# Editing a nanobody against a HicA family toxin

The target is a type II toxin-antitoxin system HicA family toxin from Hyphomicrobiales, possibly one domain of it: MRYREVQEQLRLVGILMSKRGGSHRVNHFGGGPETAYVTSDLDEALRAGLSMARPKHLPKNWCMLR

The starting nanobody, numbered sequentially rather than by an antibody scheme: QVQLVESGGALVQPGGSLRLSCAASGFTSDIYLARWYRQAPGKEREWVAGMIIFNGRASYEDSVKGRFTISRDDARNTVYLQMNSLKPEDTAVYYCNVVSDPHYWGQGTQVTVSS

Modelled complex:
């Protein structure tokens, strides 16, 4: 996926991604610095952003035991 | 051992249909997104479709919108790509991918659209 495609995927689940030099910053809409995640890897930004958006409880057939 | 096992690739005529499958097993972490990619000879691998696992939301690359449909069977941990109205330019190796920690790739399955 390209940057714009990742950014759109995250926006649809309430996660903002912005570029900072060689890094990507992801956070909830309206989130402060304390909830931000920063990485240089676009696929990691995607994973982290989706993790932030994920409900605490998922169907067990796609969720690892906790 | 995490595995992604792809199947369903074949030779078909233009206008034909195929369904690809990606069976996922052995997970050690959550899966956030299932994706299909394709790579034609001499080209870069390109994203085709994706589904966010926790809400089922599908997204597509523009050239396949309206022709391809991503779906899943949660009981079988399987993701599908229904490909309709196939064209010669859809000829490629199709790869399954999951966004997790770490990311995983399938081995690929060959789709050939030719008269």
């Amino acid at each position: 996926m390209r940057y714009r495609e990742v950014q759109e995927q995250l926006r649809l689940v309430g996660i903002l991604m912005s570029k900072r030099g060689g890094s990507h910053r992801v956070n909830h809409f309206g989130g402060g610095p304390e909830t931000a995640y920063v990485t240089s890897d676009l696929d990691e930004a995607l994973r982290a952003g989706l993790s932030m958006a994920r409900p605490k409880h998922l169907p067990k057939n796609w969720c690892m035991l906790r | 051992q995490v595995q992604l096992v792809e199947s369903g690739g074949a030779l078909v005529q233009p206008g034909g249909s195929l369904r690809l499958s990606c069976a996922a097993s052995g997970f050690t972490s959550d899966i956030y997104l299932a994706r299909w990619y394709r790579q034609a000879p001499g080209k870069e691998r390109e994203w085709v479709a994706g589904m966010i696992i926790f809400n089922g939301r599908a997204s597509y690359e523009d050239s396949v919108k309206g022709r391809f449909t991503i779906s899943r069977d949660d009981a079988r941990n399987t993701v599908y790509l229904q490909m309709n109205s196939l064209k010669p330019e859809d000829t490629a190796v199709y790869y399954c991918n999951v966004v997790s920690d770490p990311h995983y790739w399938g081995q690929g399955t060959q789709v050939t659209v030719s008269s």

Every structure here, and every conclusion about binding, comes from computational prediction rather than measurement.

1. What does S29->L in the nanobody's CDR1 do? It is predicted to weaken binding greatly relative to the template, the best design so far, which here is the starting sequence. S29 has no stable contact with the target, yet the mutant cannot be docked with confidence. The contacts offer no explanation, and the serine stays.

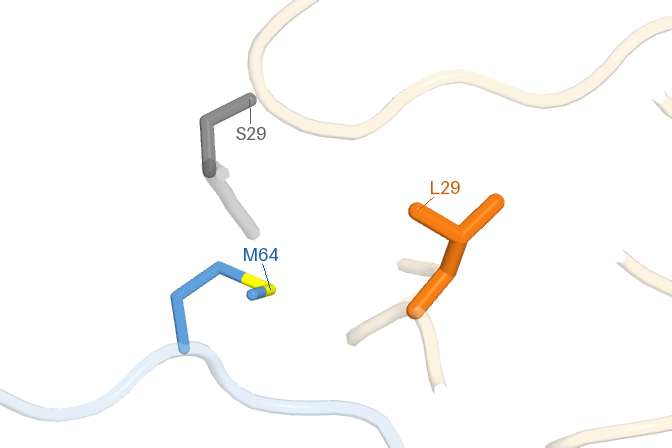
S29->L overlaid on the template's pose near target M64, with the old side chain gray, the new one orange and target residues blue. Here and below, any dashes link polar atoms that lie close in one sampled model; the discussion ignores those that don't recur across predictions.

2. How does F54->M in CDR2 fare? Predicted affinity is much lower. The binder's F54 rests against target V13, A53, R54, P55 and L58, a largely nonpolar patch, while the methionine mutant has no reliable pose. A flexible chain probably cannot replace the broad, rigid ring, so F54 is kept.

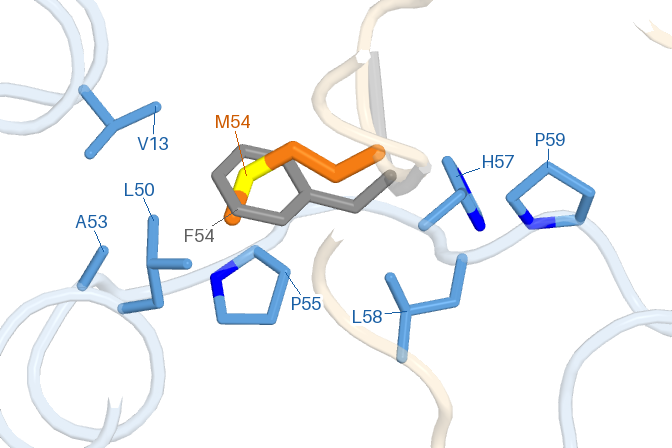
F54->M among target V13, L50, A53, P55 and L58.

3. What happens when R35->L, I53->F, F54->L and H103->R are combined? The set is computed to be highly unfavorable. In the template, R35 touches target M1 and forms a salt bridge with target D43. The binder's I53 meets target W62, F54 fills its patch, and H103 lies against target D43. The mutant yields no dependable complex and is dropped, with no single edit identifiable as the cause.

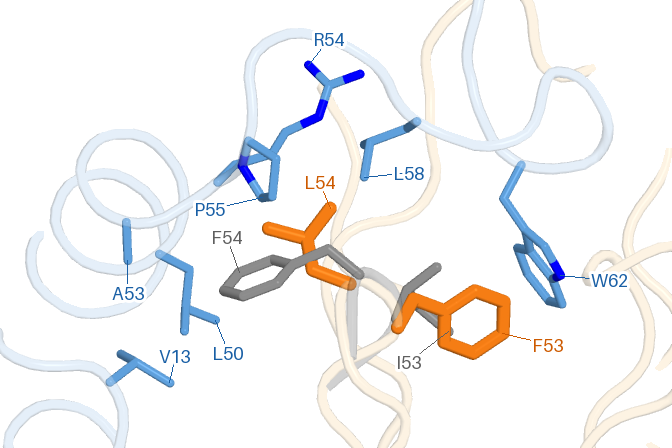
F54->L and I53->F overlaid on the template's pose, with target V13, R54, P55 and W62.

4. What is the effect of V99->L in CDR3? This edit is predicted to boost binding. Valine touches only target R47, whereas leucine also reaches target L46, so its extra length likely extends nonpolar packing along that helix. Elsewhere, the binder's A24 picks up target W62 and its Y32 loses target R54. The mutant becomes the template.

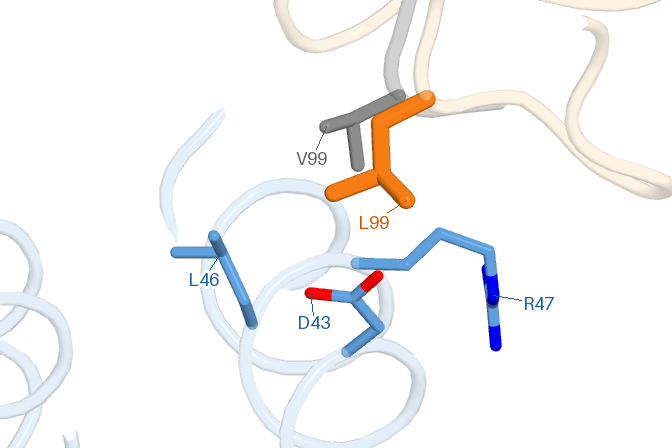
V99->L beside target D43, L46 and R47.

5. How does the complex respond to P102->R in CDR3? The modelled interface deteriorates sharply. P102 has no lasting target contact, but with arginine there the binder finds no convincing placement. The contacts do not account for this, and the template is unchanged.

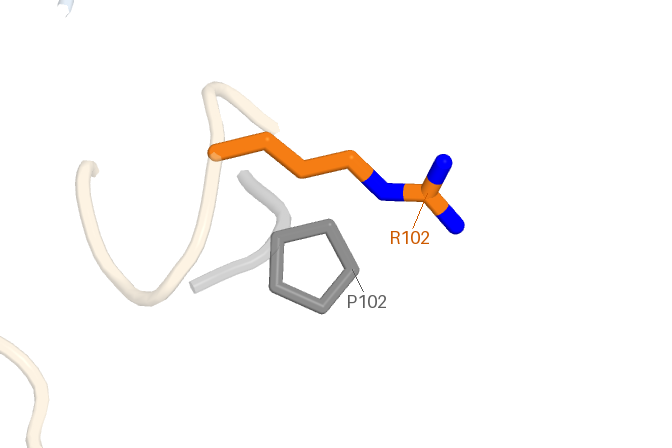
P102->R, with no target residue close enough to draw.

6. What comes of G26->V, I31->Y, L99->P and D101->F together? They are predicted to diminish binding severely. The template's I31 contacts target W62 and its L99 contacts target L46 and R47, while G26 and D101 only graze target R66 and R47, respectively. No trustworthy pose emerges, so the set is discarded. Proline in place of L99 could disturb both packing and backbone shape, but its role is not isolated.

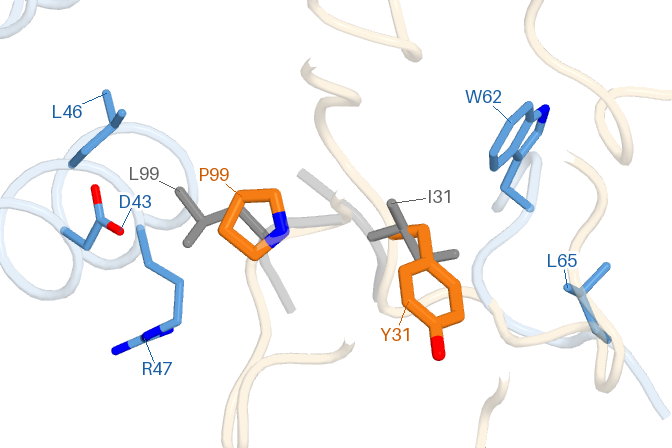
L99->P and I31->Y overlaid on the template's pose, with target L46, R47 and W62.

7. What does I53->Y in CDR2 do? Predicted affinity falls a long way. Isoleucine sits against target W62, and the tyrosine mutant cannot be placed reliably. A bulky aromatic ring may not fit beside this target loop, so I53 remains.

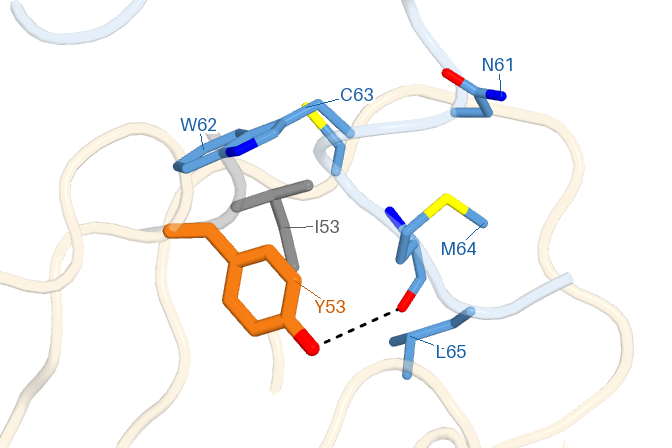
I53->Y next to target N61, W62, C63 and M64.

8. How does H103->S in CDR3 fare? It is computed to be favorable. In the current template H103 no longer holds a steady target contact, and serine makes none either. The binder's nearby D101 now settles against target R47, so the benefit may be indirect, through the shape of the loop. This mutant is the new template.

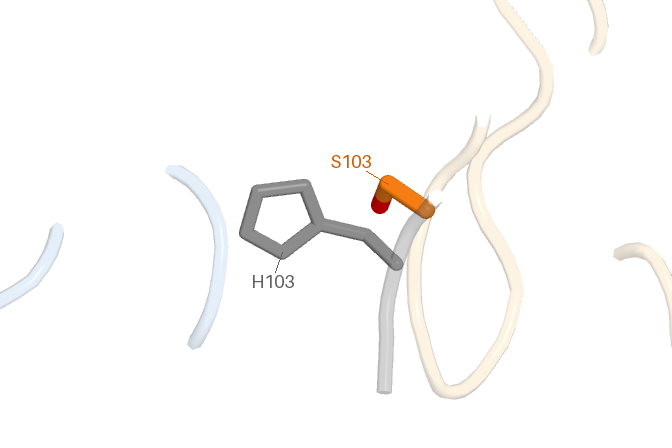
H103->S, with no target residue within drawing range.

9. What follows from D30->P, Y32->L, A34->V and P102->R as a group? The modelled interface improves, and all four edits enter the template. The binder's P30 rests on target R54, which D30 by now only brushes. L32 keeps the tyrosine's contacts with target R47, L50 and S51 and adds target R54. V34 reaches target W62, where alanine had no stable contact, and the binder's I31 gains that tryptophan too. R102 skims target R47 as D101 loses its hold there.

Closer nonpolar packing by CDR1 is a plausible reason, though no one edit can be credited. P102->R was strongly unfavorable alone on an earlier template, so its effect appears to depend on context.

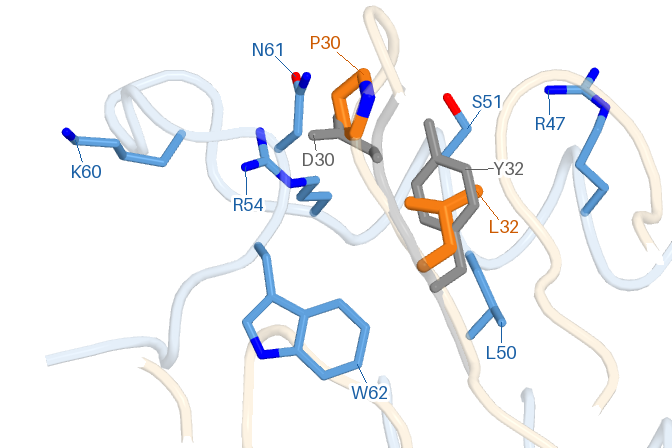
Y32->L and D30->P with target R47, L50, S51 and R54.

10. What does R35->L in CDR1 do alone? It is predicted to weaken binding substantially. Leucine retains neither the salt bridge to target D43 nor the contact with target M1. The pose moves, the binder's I31 leaves target W62, and its L32 leaves target S51 and R54. The charge pair probably helps fix the binder's orientation, and R35 is retained.

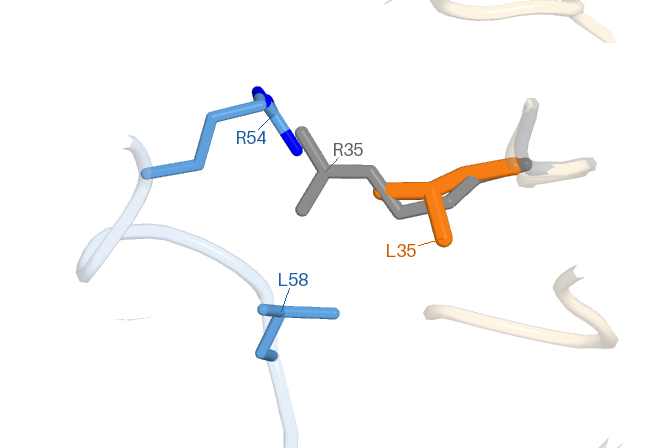
R35->L with the template overlaid on the mutant's pose, near target R54 and L58.

11. And F54->L by itself? Predicted affinity is far lower. The binder's phenylalanine spans target V13, A53, R54 and P55, but leucine reaches only P55. The binder's I31 also trades target W62 for M64. Taken with the methionine result, this suggests that the patch needs the ring's size and shape as well as hydrophobicity. F54 stays.

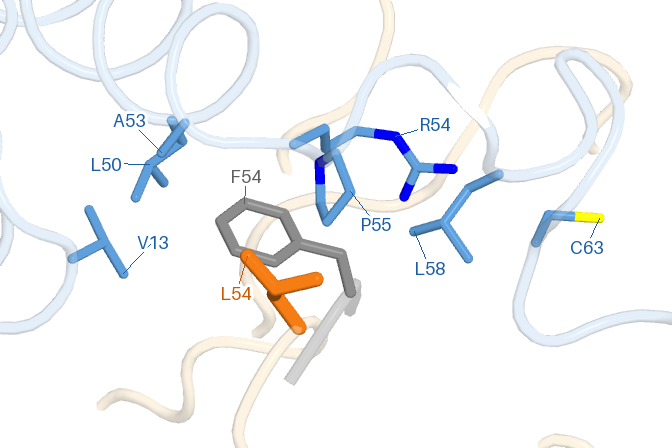
F54->L among target V13, A53, R54 and P55.

12. What is the effect of I53->M? Predicted binding is essentially unchanged. Methionine gives up the isoleucine's contact with target W62 and only brushes target M64, suggesting that the lost contact contributes little. The template keeps I53.

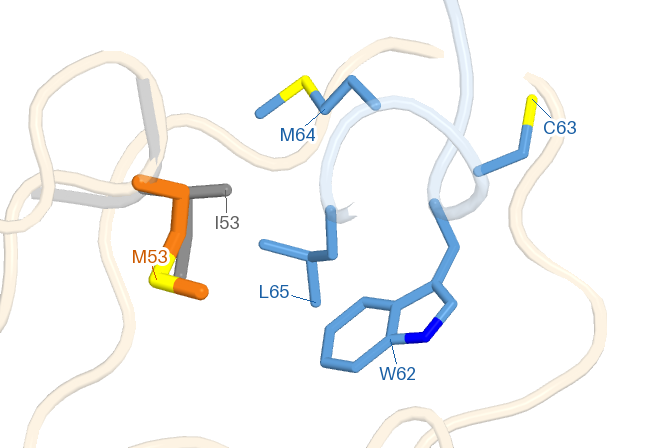
I53->M beside target W62, C63, M64 and L65.

13. How does T28->V in CDR1 fare? It is computed to be about neutral. Threonine has no stable target contact, and the similarly sized valine just grazes target K60. This position seems peripheral, and the edit is not adopted.

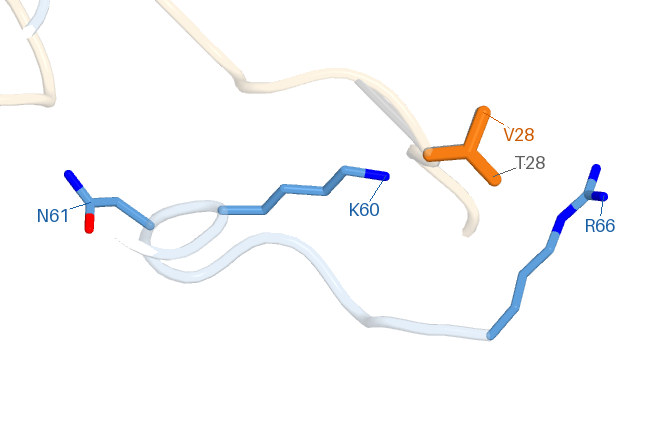
T28->V near target K60, N61 and R66.

14. What does I53->V do? Predicted affinity holds roughly level, and I53 stays. The shorter valine no longer contacts target W62. Given the methionine and tyrosine results, this binder position seems to accept nonaromatic hydrophobic residues, with excess bulk a greater risk than lost contact.

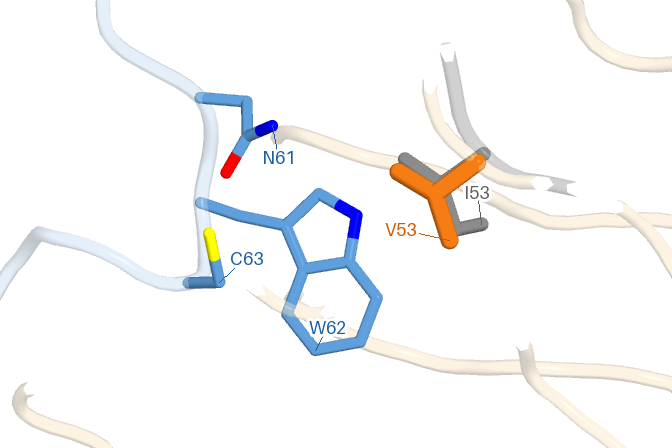
I53->V beside target N61, W62 and C63.

15. What happens with F27->V, L32->Y, I52->M and R102->G? Together they are predicted to diminish binding heavily. The template's L32 covers target R47, L50, S51 and R54, and its I52 also meets target L50. F27 has no steady contact, and R102 is marginal. Two edits thus alter the packing around target L50, but without a credible pose the cause stays unresolved. The set is dropped.

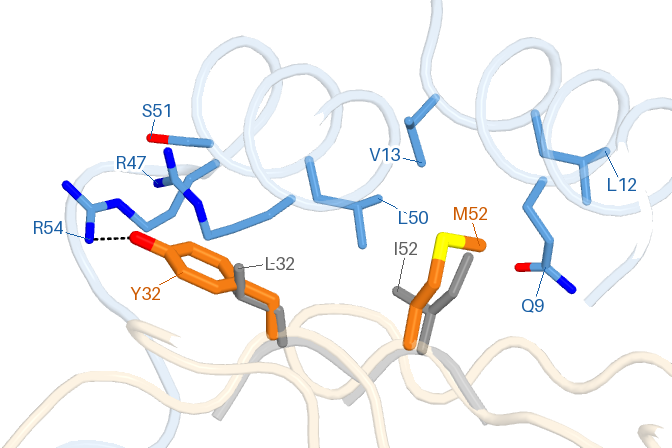
L32->Y and I52->M with target V13, R47, L50, S51 and R54.

16. How do F27->L, S29->N, I31->T and L32->I in CDR1 fare together? The modelled interface deteriorates, and the template stands. The binder's T31 lacks the isoleucine's contact with target W62, I32 keeps only target L50, and P30 loses target R54. L27 merely brushes target L65, while N29, like serine, has no stable partner. Thinner packing at binder positions 30 to 32 is the likely cause, although the edits are not separated.

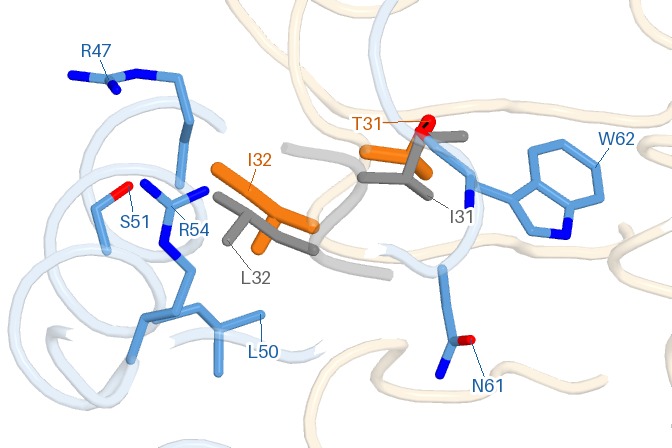
L32->I and I31->T with target R47, L50, S51, R54 and W62.

17. What results from T28->Q, P30->Y, I52->N and L99->W? The combination is computed to be strongly unfavorable, and the binder shifts position. Its W99 lies on target L50 and S51 instead of L46 and R47, and its Y30 on target P55 and L58 instead of R54. N52 replaces packing on target L50 with a hydrogen bond to the backbone of target L12, while Q28 grazes target M64 and R66.

The binder's L32 leaves target L50, S51 and R54 for V13, its L33 gains target L12, and its R35 hydrogen-bonds to target Q9. These new contacts apparently cannot repay the lost fit, and none of the edits is kept.

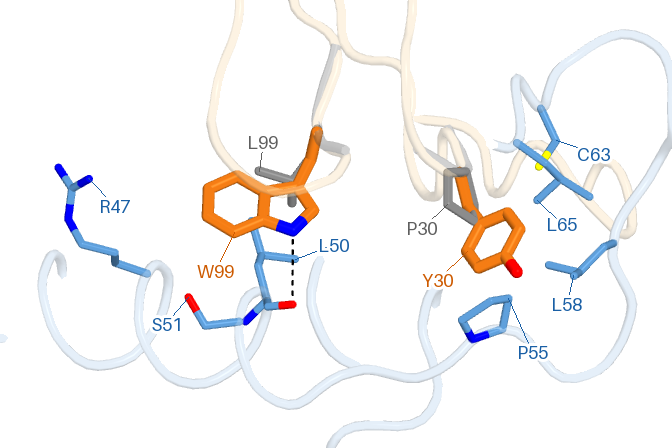
P30->Y and L99->W with the template overlaid on the mutant's pose, near target L50, S51, P55 and L58.

18. What does R102->D in CDR3 do? Predicted binding stays about the same. Both side chains only skim target R47, so charge here seems to matter little in this template, which keeps R102.

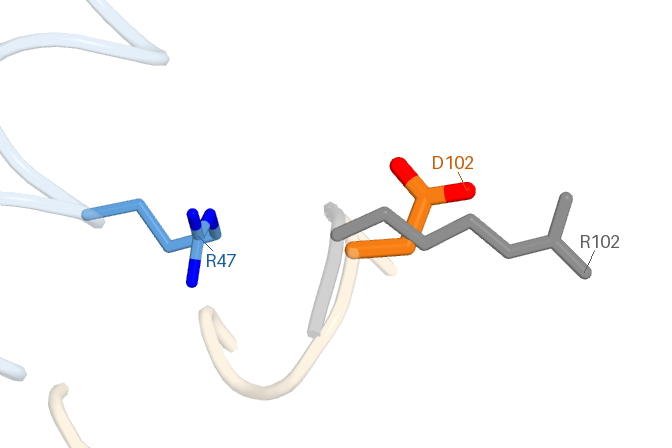
R102->D near target R47.

19. What is the effect of P30->D, F54->G, L99->V and S103->T? Predicted affinity is much lower, and the mutant is set aside. The edits replace the binder's P30 on target R54, F54 on its patch, L99 on target L46 and R47, and S103, which just brushes target D43. No reliable pose remains. Losing the ring and shortening L99 fit the earlier single-edit results, though their shares are unknown.

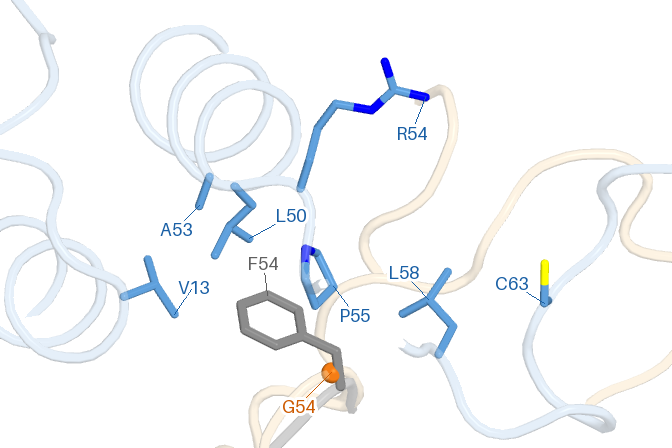
F54->G among target V13, A53, R54 and P55.

The best design overall is mutant 9, carrying D30->P, Y32->L, A34->V, V99->L, P102->R and H103->S. Its predicted binding is far stronger than that of the starting nanobody, and its interface is modelled with moderate confidence.

Its sequence is: QVQLVESGGALVQPGGSLRLSCAASGFTSPILLVRWYRQAPGKEREWVAGMIIFNGRASYEDSVKGRFTISRDDARNTVYLQMNSLKPEDTAVYYCNVLSDRSYWGQGTQVTVSS

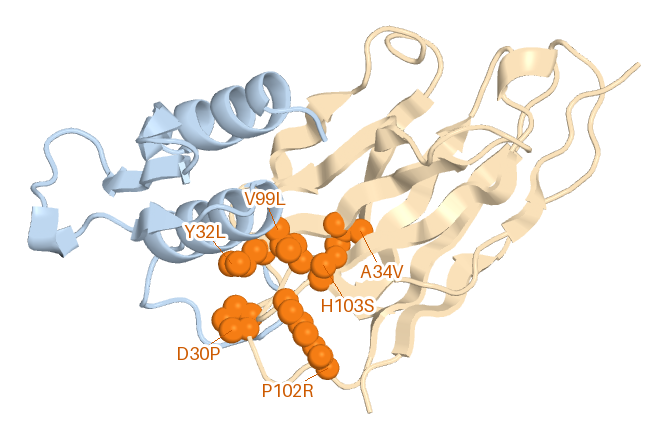
The whole final complex, with the target pale blue, the binder pale orange and side chains that differ from the start as orange spheres.

For this target, the predictions favor mostly nonpolar packing supported by a salt bridge. The clearest binder preferences are phenylalanine at 54 for target V13, A53, R54 and P55, arginine at 35 for target D43, and leucine at 99 for target L46 and R47.

Support for other positions comes from grouped edits or contacts alone. The binder's P30, L32, L33 and I52 cover the target surface from L46 to R54, while its I31 and V34, with framework N77 and V79, meet target W62. Binder positions 28, 53 and 102 tolerate some variation in the final template, and serine is preferred to histidine at 103.

The predictions argue against replacing the binder's F54 with an aliphatic residue, exchanging R35 for leucine, or placing tyrosine at 53 or leucine at 29. They also favor preserving the existing fit over gaining new contacts that displace it.